A minibinder against a Microbacteriaceae PIN domain-containing protein

The starting design was a 63-residue minibinder that lay against a PIN domain-containing protein from Microbacteriaceae, pairing its first strand with a target strand and resting its third helix on the neighbouring loops and helices. All structures and binding effects described here were predicted by computation, not measured in a laboratory.

Target sequence, possibly a single domain of the protein: MGFRAFIDAQILVEARPRDVLLTLAEAGMFEPLWSPLVLEEMARHLPSAMTEDRRSHLVEQMNTAFPEASVQWSGLVDIEVRLAVNAKDRHVAAAALHGGADVILTDDNGFFHELRTSGLCDVQKPPEFIAYAIDTDQPRARVALIEMAINRWGADDEHDAELRLKAYFTKRGWNPDGLDATRRPRGSFRW

Starting binder sequence: MEVRVRVSESFYPVLEALMPPDSGVDLEEVKRLNRAGQPLSLEQAKAVIDVRKEYLRLQRAAR

A model of the two together, with the target as the first chain:
């Protein structure tokens, strides 16, 4: 029973944000959702140096690692969303609703604002969402991110991995406190 | 912003089973508008979407 987040293509284009989010998802902090159109859009915007074979392989890896992530919208309820922002964001909103997303994750300010005003689905930006995801099970999230940094970011050991992760979080404006060893949850209780 | 929701008749039992009784949404009005091909209000559309979301959650739990 997981929290389901539909991830906008823009967020998936950059390798390091993708690594962080999918590592958290694989560790069970949330369930990712996307559509074939989102992955096609991601692939179109990957760095120009990346070959078509590498782009296809990335998409295959994502779908293999998260076989339940791809939204299918054949069904008994048909949902169409028309936004004031440009037409490319329509498919994201519709797919997220068809997939039963709990939140849409996006960095696009116009899309974010329009969705938030509508009340159709919760919407978050990466800094807030990543903090939330880590806070779900901070010790497990931290271990997964450390291992990812060793395997994918070239970190030498846990200490080096933590330093690299904190530096990157700080650079992006993401709260690095959730990366601390032996950290207690903060602000997990509300009335 | 504009939302259109069309509902298959075969989903009506799900709406009846899962729509919260205190939602403020009149299911017979929703069915009437849907059968007539008329748009649901935003409140009505959101209620249907929320029921569908719960239905999907229950289907995943049963797998």
């Amino acid at each position: 029973m997981g929290f389901r987040a539909f991830i906008d293509a823009q967020i998936l284009v950059e390798a390091r944000p993708r690594d962080v989010l999918l590592t958290l998802a694989e560790a069970g902090m949330f369930e990712p959702l996307w559509s074939p159109l989102v992955l096609e859009e991601m692939a179109r915007h990957l760095p120009s140096a990346m070959t078509e074979d590498r782009r296809s392989h990335l998409v295959e890896q994502m779908n293999t690692a998260f076989p339940e992530a791809s939204v299918q919208w054949s069904g008994l309820v048909d949902i169409e969303v028309r936004l004031a922002v440009n037409a490319k964001d329509r498919h994201v909103a519709a797919a997220a609703l068809h997939g039963g997303a709990d939140v849409i994750l996006t960095d696009d300010n116009g899309f974010f604002h329009e969705l938030r005003t509508s009340g159709l689905c919760d919407v978050q930006k990466p800094p807030e969402f990543i903090a939330y995801a880590i806070d779900t099970d901070q010790p497990r999230a931290r271990v997964a991110l450390i291992e990812m940094a060793i395997n994918r970011w070239g970190a030498d050991d846990e200490h080096d991995a933590e330093l690299r992760l904190k530096a990157y979080f700080t650079k992006r404006g993401w709260n690095p406190d959730g990366l601390d060893a032996t950290r207690r949850p903060r602000g997990s209780f509300r009335w | 912003m504009e939302v259109r929701v069309r509902v298959s008749e075969s989903f009506y039992p799900v709406l009846e089973a899962l729509m919260p009784p205190d939602s403020g949404v009149d299911l017979e009005e929703v069915k009437r508008l849907n059968r007539a091909g008329q748009p649901l209000s935003l409140e009505q559309a959101k209620a249907v979407i929320d029921v569908r979301k719960e239905y999907l959650r229950l289907q995943r739990a049963a797998r």

Binder Glu2, Arg4, Arg6 and Ser8 formed backbone hydrogen bonds with target Arg82, Glu80, Asp78 and Leu76, respectively. At one end of this pairing, binder Met1 nestled among target Val81, Leu83 and Leu120; at the other, binder Phe11 covered target Leu76 and Val77. From the third helix, Ile49 touched target Ile79 and Leu97, while Lys53 and Arg60 made salt bridges with target Asp102 and Glu31. Each variant was made from, and compared with, the best design so far, called the parent.

1. L42F, in the binder's third helix, was predicted to boost binding. Leu42 had only grazed target Ser118 and Leu120, whereas Phe42 settled against Leu120. The larger ring probably reached a hydrophobic surface that leucine covered poorly. Although binder Lys46 lost its contact with target Gly119, this variant became the parent.

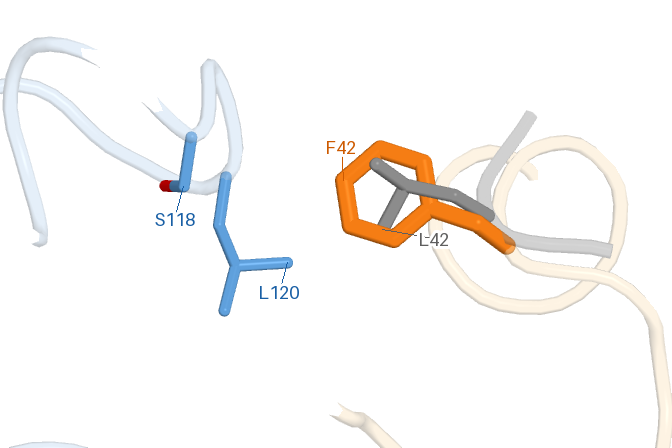
L42F beside target Ser118 and Leu120, with the old side chain in gray, the new one in orange and target residues in blue. Each close-up shows one of several predicted models, with close polar atoms joined by dashes; the text goes by what most predictions agree on, which may be fewer bonds.

2. M1N at the binder's N-terminus and V5R in its first strand were together expected to reduce affinity greatly. Binder Met1 had been surrounded by target Val81, Leu83, Glu114, Leu115, Ser118 and Leu120, while Val5 had lightly brushed target Val77 and Asp78. The variant could not be placed reliably on the target. Losing a hydrophobic anchor or crowding the paired strands with a charge could each have been responsible. Neither change was kept.

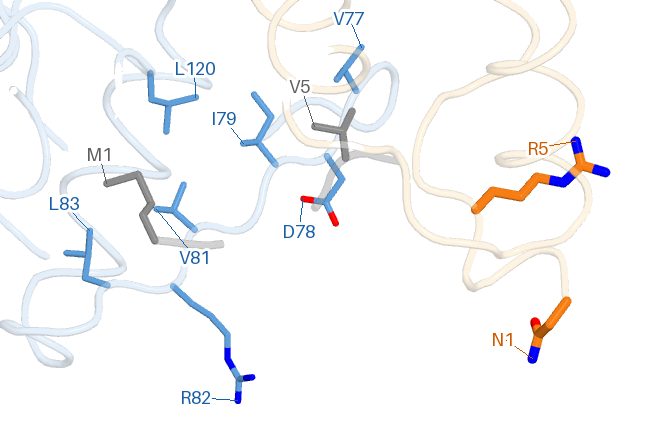
M1N and V5R laid onto the parent's pose, near target Val77, Asp78, Ile79, Val81, Leu83 and Leu120.

3. With K46S, in the third helix, the binder was predicted to bind more weakly. Lys46 had leaned on target Leu120, which the short serine hardly reached. This suggested that lysine's long aliphatic stem was useful for packing, and Lys46 stayed.

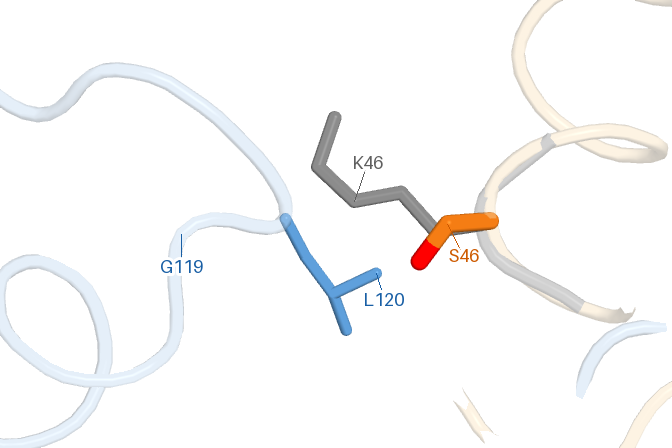
K46S next to target Gly119 and Leu120.

4. The third-helix pair F42L and A47V was inferior by the score and was dropped. Restoring leucine gave up most of the contact with target Leu120, although binder Lys46 regained target Gly119 and hydrogen-bonded to the Ser118 backbone. Neither alanine nor valine at position 47 touched the target consistently. Given the first variant, losing Phe42 was the likelier cause, but A47V was not tested alone.

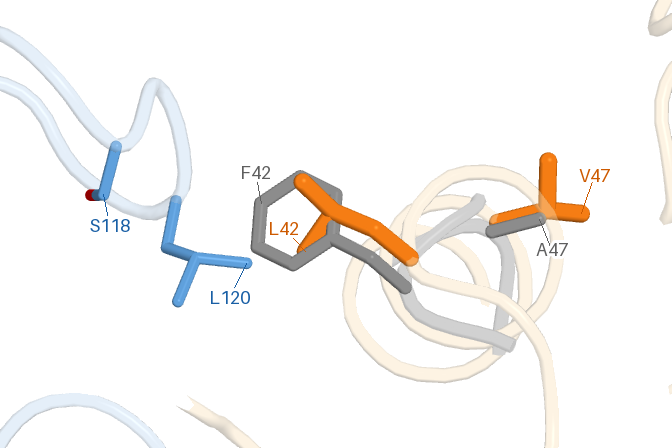
F42L and A47V, shown with target Ser118 and Leu120.

5. R52N, midway along the third helix, was expected to enhance affinity. Arg52 had lain against target Val77 and His98 and hydrogen-bonded to the backbones of Leu97 and His98. Asn52 kept the Val77 contact and the His98 bond, while binder Tyr55 newly met target Leu76 and binder Leu56 met target Gly99. A shorter polar side chain may have let the helix sit more snugly while still satisfying the target backbone. The change was carried forward.

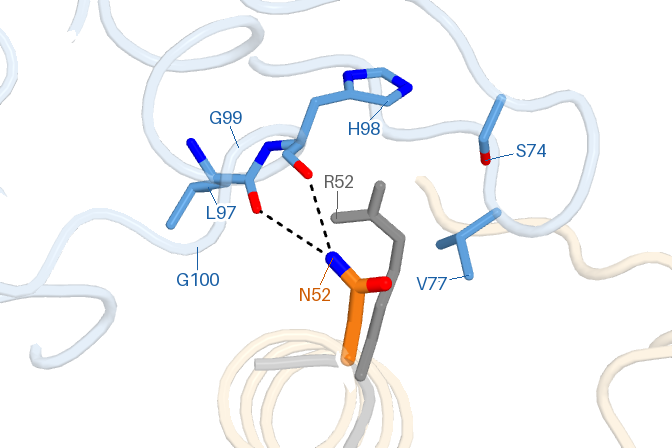
R52N among target Val77, Leu97, His98, Gly99 and Gly100.

6. Combining F11Y in the first helix with F42L in the third was predicted to be deleterious. Tyr11 covered target Leu76 and Val77 as phenylalanine had, but Leu42 again scarcely reached target Leu120. Binder Ser8, Ile49 and Asn52 also lost their packing against target Leu76, Ile79 and Val77, respectively. Because the reversion at 42 could have explained the decline, the effect of the tyrosine hydroxyl remained unclear. The parent was retained.

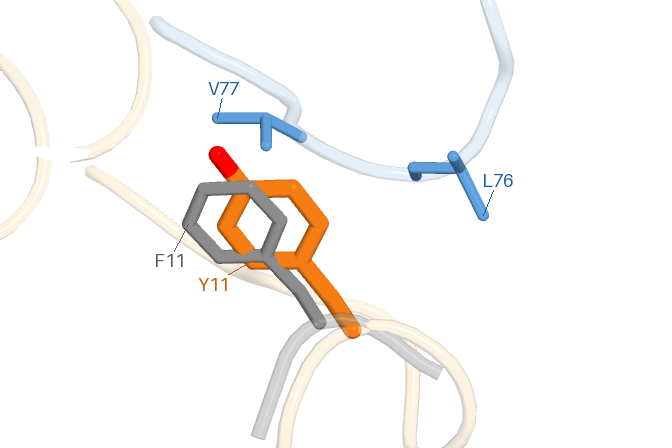
F11Y against target Leu76 and Val77.

7. R4Y in the first strand and S8N in the following loop were predicted to be neutral as a pair. Both positions kept their backbone hydrogen bonds, to target Glu80 and Leu76, and Asn8 rested on Leu76 as serine had. Tyr4 added a contact with target Arg82, without evident net benefit. Pairing through the main chain probably explained the tolerance. Neither change was adopted.

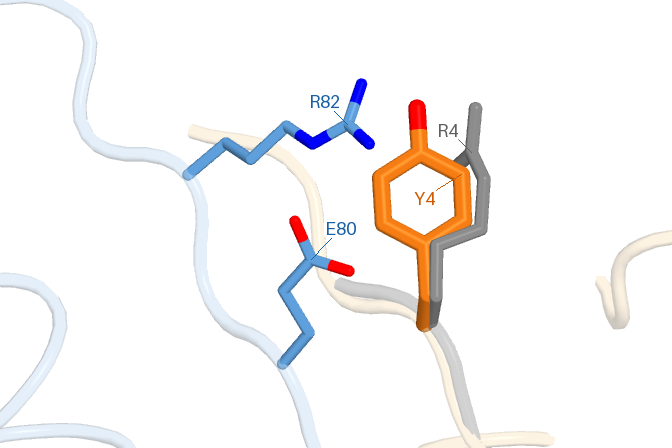
R4Y alongside target Glu80 and Arg82.

8. R57F, late in the third helix, left predicted binding about the same. Arg57 had made no lasting contact with the target, whereas Phe57 reached the target's Met1. Touching a possibly mobile chain end seemed to offer little by itself, and the parent kept Arg57.

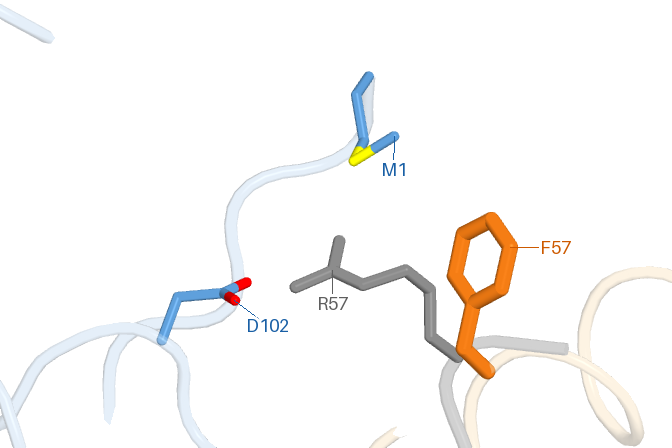
R57F near target Met1 and Asp102.

9. L56W, also in the third helix, was predicted to diminish binding. Tryptophan preserved leucine's contact with target Gly99 and added a hydrogen bond to the His98 backbone, but binder Ile49 lost touch with target Ile79. The bulky ring may have shifted the helix at a cost greater than the new bond repaid. It was not kept.

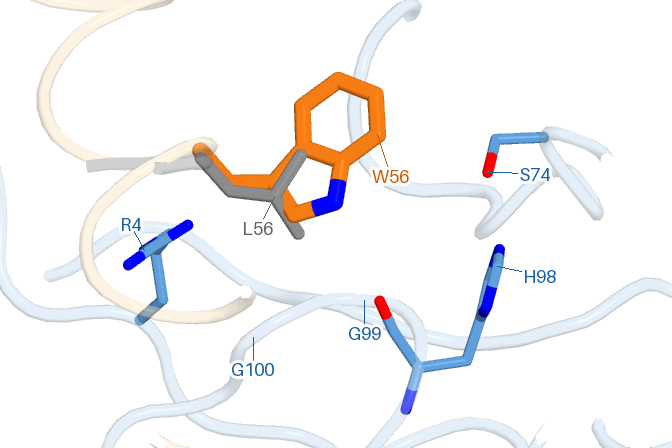
L56W with target Arg4, Ser74, His98, Gly99 and Gly100.

10. The first-strand change R6K was level with the parent by the score. Both residues made the same backbone hydrogen bond with target Asp78, and neither formed a salt bridge in this comparison. Lysine preserved a long, positive side chain near the aspartate, which plausibly made it an even exchange. Arg6 remained.

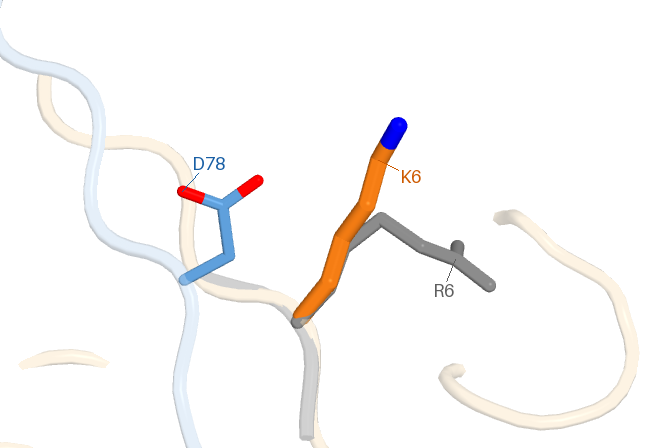
R6K opposite target Asp78.

11. A variant with E2H in the first strand and K53V in the third helix was expected to reduce affinity. His2 maintained the backbone pairing with target Arg82. Val53 still touched target Gly100 but lost lysine's packing and salt bridge with Asp102. Elsewhere, binder Tyr55 and Arg60 parted from target Leu76 and Arg4, while binder Arg6 gained a salt bridge to target Asp78. The missing charge pair at 53 was a plausible cause, though the changes were not separated. Both were discarded.

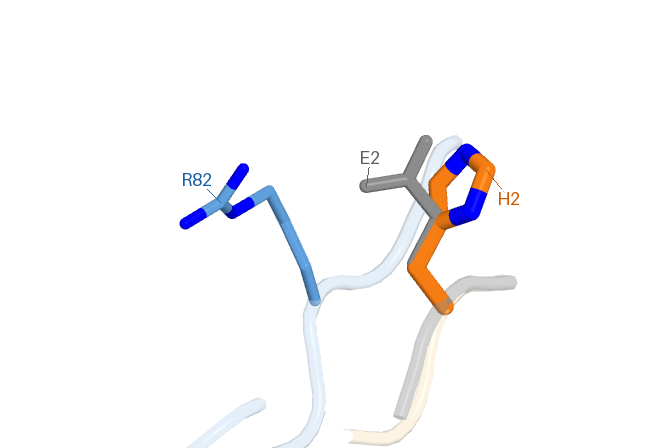
E2H beside target Arg82.

12. K53E and L56Y, both in the third helix, were predicted to be strongly deleterious together. In the parent, Lys53 had paired with target Asp102 and Leu56 had rested on target Gly99; the variant gave no dependable binding arrangement. Glutamate might have been repelled by Asp102, and tyrosine might have crowded the glycine, as suspected for tryptophan. Their separate effects were unknown, and the parent stood.

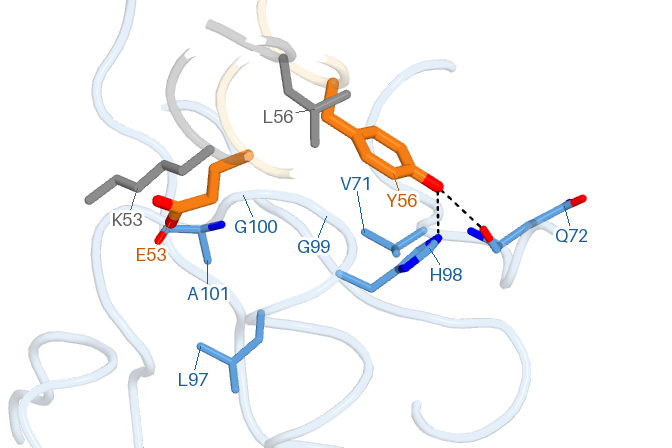
K53E and L56Y, with target Val71, Gln72 and the stretch from Leu97 to Ala101.

13. Y55W, in the third helix, was expected to leave affinity roughly unchanged. Tryptophan lay against target Leu76 just as tyrosine had, suggesting that either aromatic ring covered this leucine adequately. Tyr55 was retained.

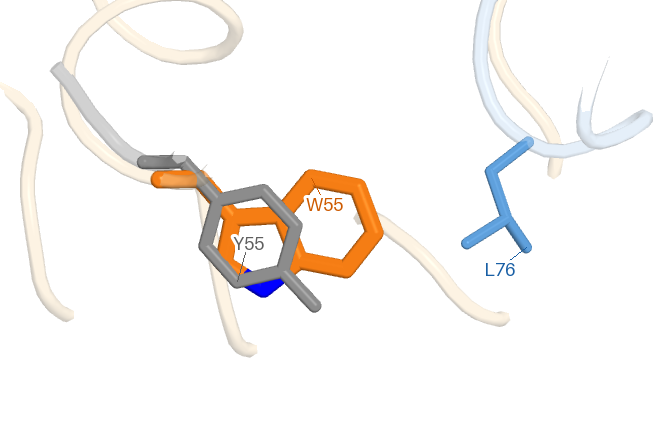
Y55W next to target Leu76.

14. With the adjacent third-helix changes L56Q and R57F, the binder was predicted to bind more tightly. Gln56 extended leucine's contact with target Gly99 to Gly100, and Phe57, unlike arginine, met target Met1 and Arg4. Binder Phe42 also gained target Gly119, while binder Ile49 and Arg60 lost target Ile79 and Arg4. Since R57F alone had been neutral in the same parent, the gain appeared to require Gln56, either by itself or in concert with Phe57. A slim, neutral amide may have suited the exposed backbone around the glycines. This variant became the parent.

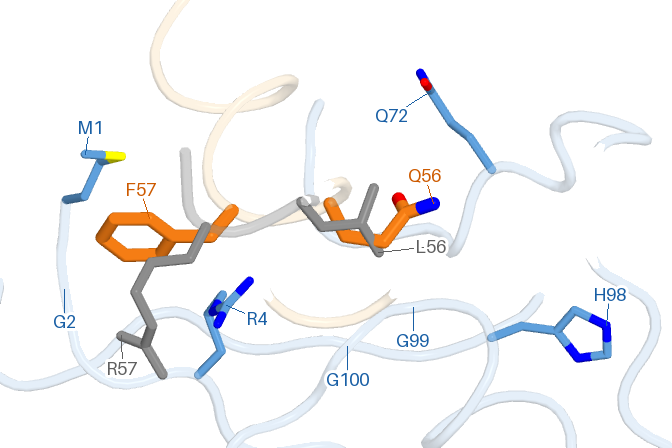
L56Q and R57F among target Met1, Arg4, Gln72, His98, Gly99 and Gly100.

15. Q56K, at the same helix position, was inferior by the score. Lysine touched target Gly99 and Gly100 just as glutamine had, so the contacts did not explain the difference. A positive charge may have been unwelcome near target Arg4. Gln56 was kept.

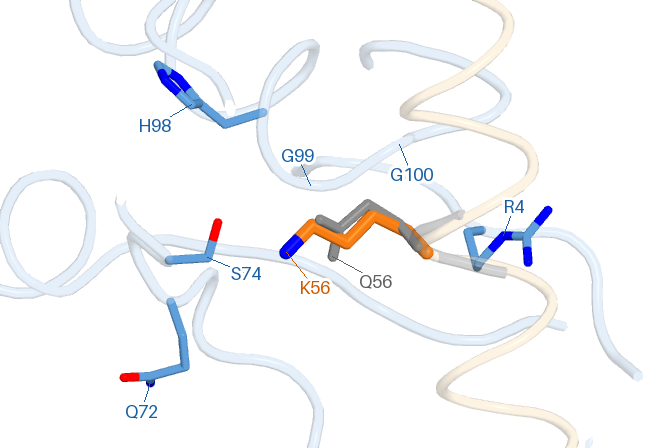
Q56K with target Arg4, Gln72, His98, Gly99 and Gly100.

16. R6V, in the first strand, was predicted to diminish binding. The backbone bond to target Asp78 survived, but the salt bridge that Arg6 made in this parent did not. Binder Val7 and Asn52 lost target Val77 and binder Phe42 lost target Gly119, although binder Ser8 added a hydrogen bond to the target's Leu76 backbone and Ile49 regained target Ile79. Together with the tolerance of lysine, this suggested a preference for a long, positive side chain at position 6. The change was rejected.

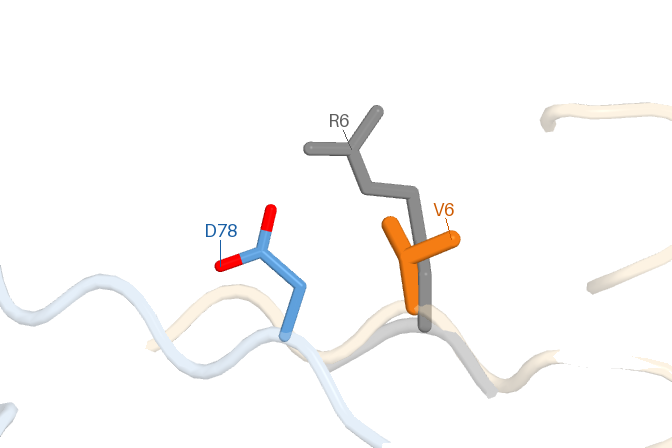
R6V opposite target Asp78.

17. The third-helix change K46L was expected to reduce affinity. Leucine still met target Leu120, but binder Met1 lost its backbone hydrogen bond to target Glu114, and binder Phe42 lost target Gly119. New contacts from binder Ile49 to target Ile79 and from binder Arg60 to target Met1 apparently did not compensate. With serine also disfavored, lysine's combination of reach, flexibility and a polar tip may have mattered more than hydrophobicity alone. The parent was unchanged.

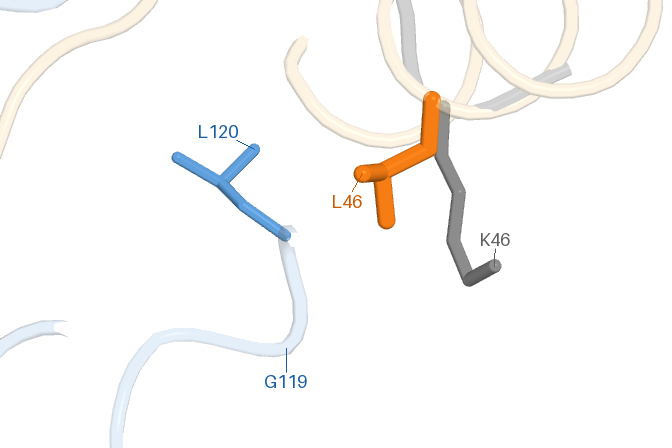
K46L beside target Gly119 and Leu120.

The best design overall was variant 14, which carried L42F, R52N, L56Q and F57 in place of Arg57. It was far superior to the starting design by the score, and its interface was predicted with confidence.

Final binder sequence: MEVRVRVSESFYPVLEALMPPDSGVDLEEVKRLNRAGQPLSFEQAKAVIDVNKEYQFLQRAAR

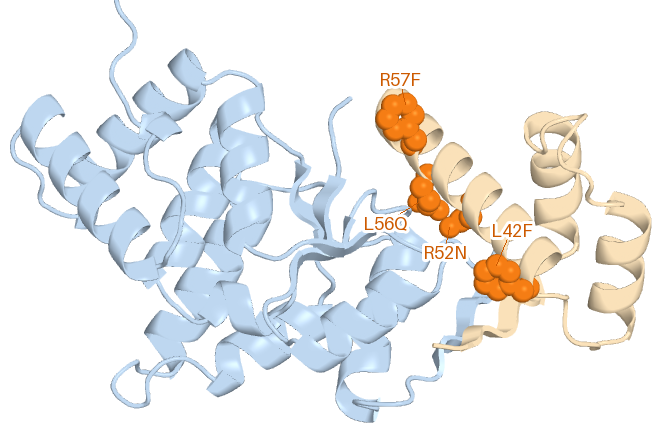
The final complex, with the target in pale blue, the binder in pale orange and the side chains changed by L42F, R52N, L56Q and R57F as orange spheres.

For this target, the predictions favored a binder strand paired with the backbone from target Leu76 to Arg82, with hydrophobic cover at both ends, supplied here by binder Met1 and Phe11. Binder positions 4 and 8 tolerated the pair of changes tried, whereas position 6 did best with arginine or lysine facing target Asp78. Along the third helix, they favored an aromatic Phe42 and a long Lys46 over target Leu120, a compact Asn52 bonding to the backbone of target Leu97 and His98, and a positive Lys53 at target Asp102. Tyrosine or tryptophan served at 55 against target Leu76. A neutral, polar Gln56 suited target Gly99 and Gly100 when accompanied by Phe57.

The predictions argued against valine at binder position 6, leucine at 42, serine or leucine at 46, and tryptophan or lysine at 56. Removing the positive charge at 53 also looked risky, although it was only tried alongside other changes. The combinations most clearly to avoid were M1N with V5R and K53E with L56Y.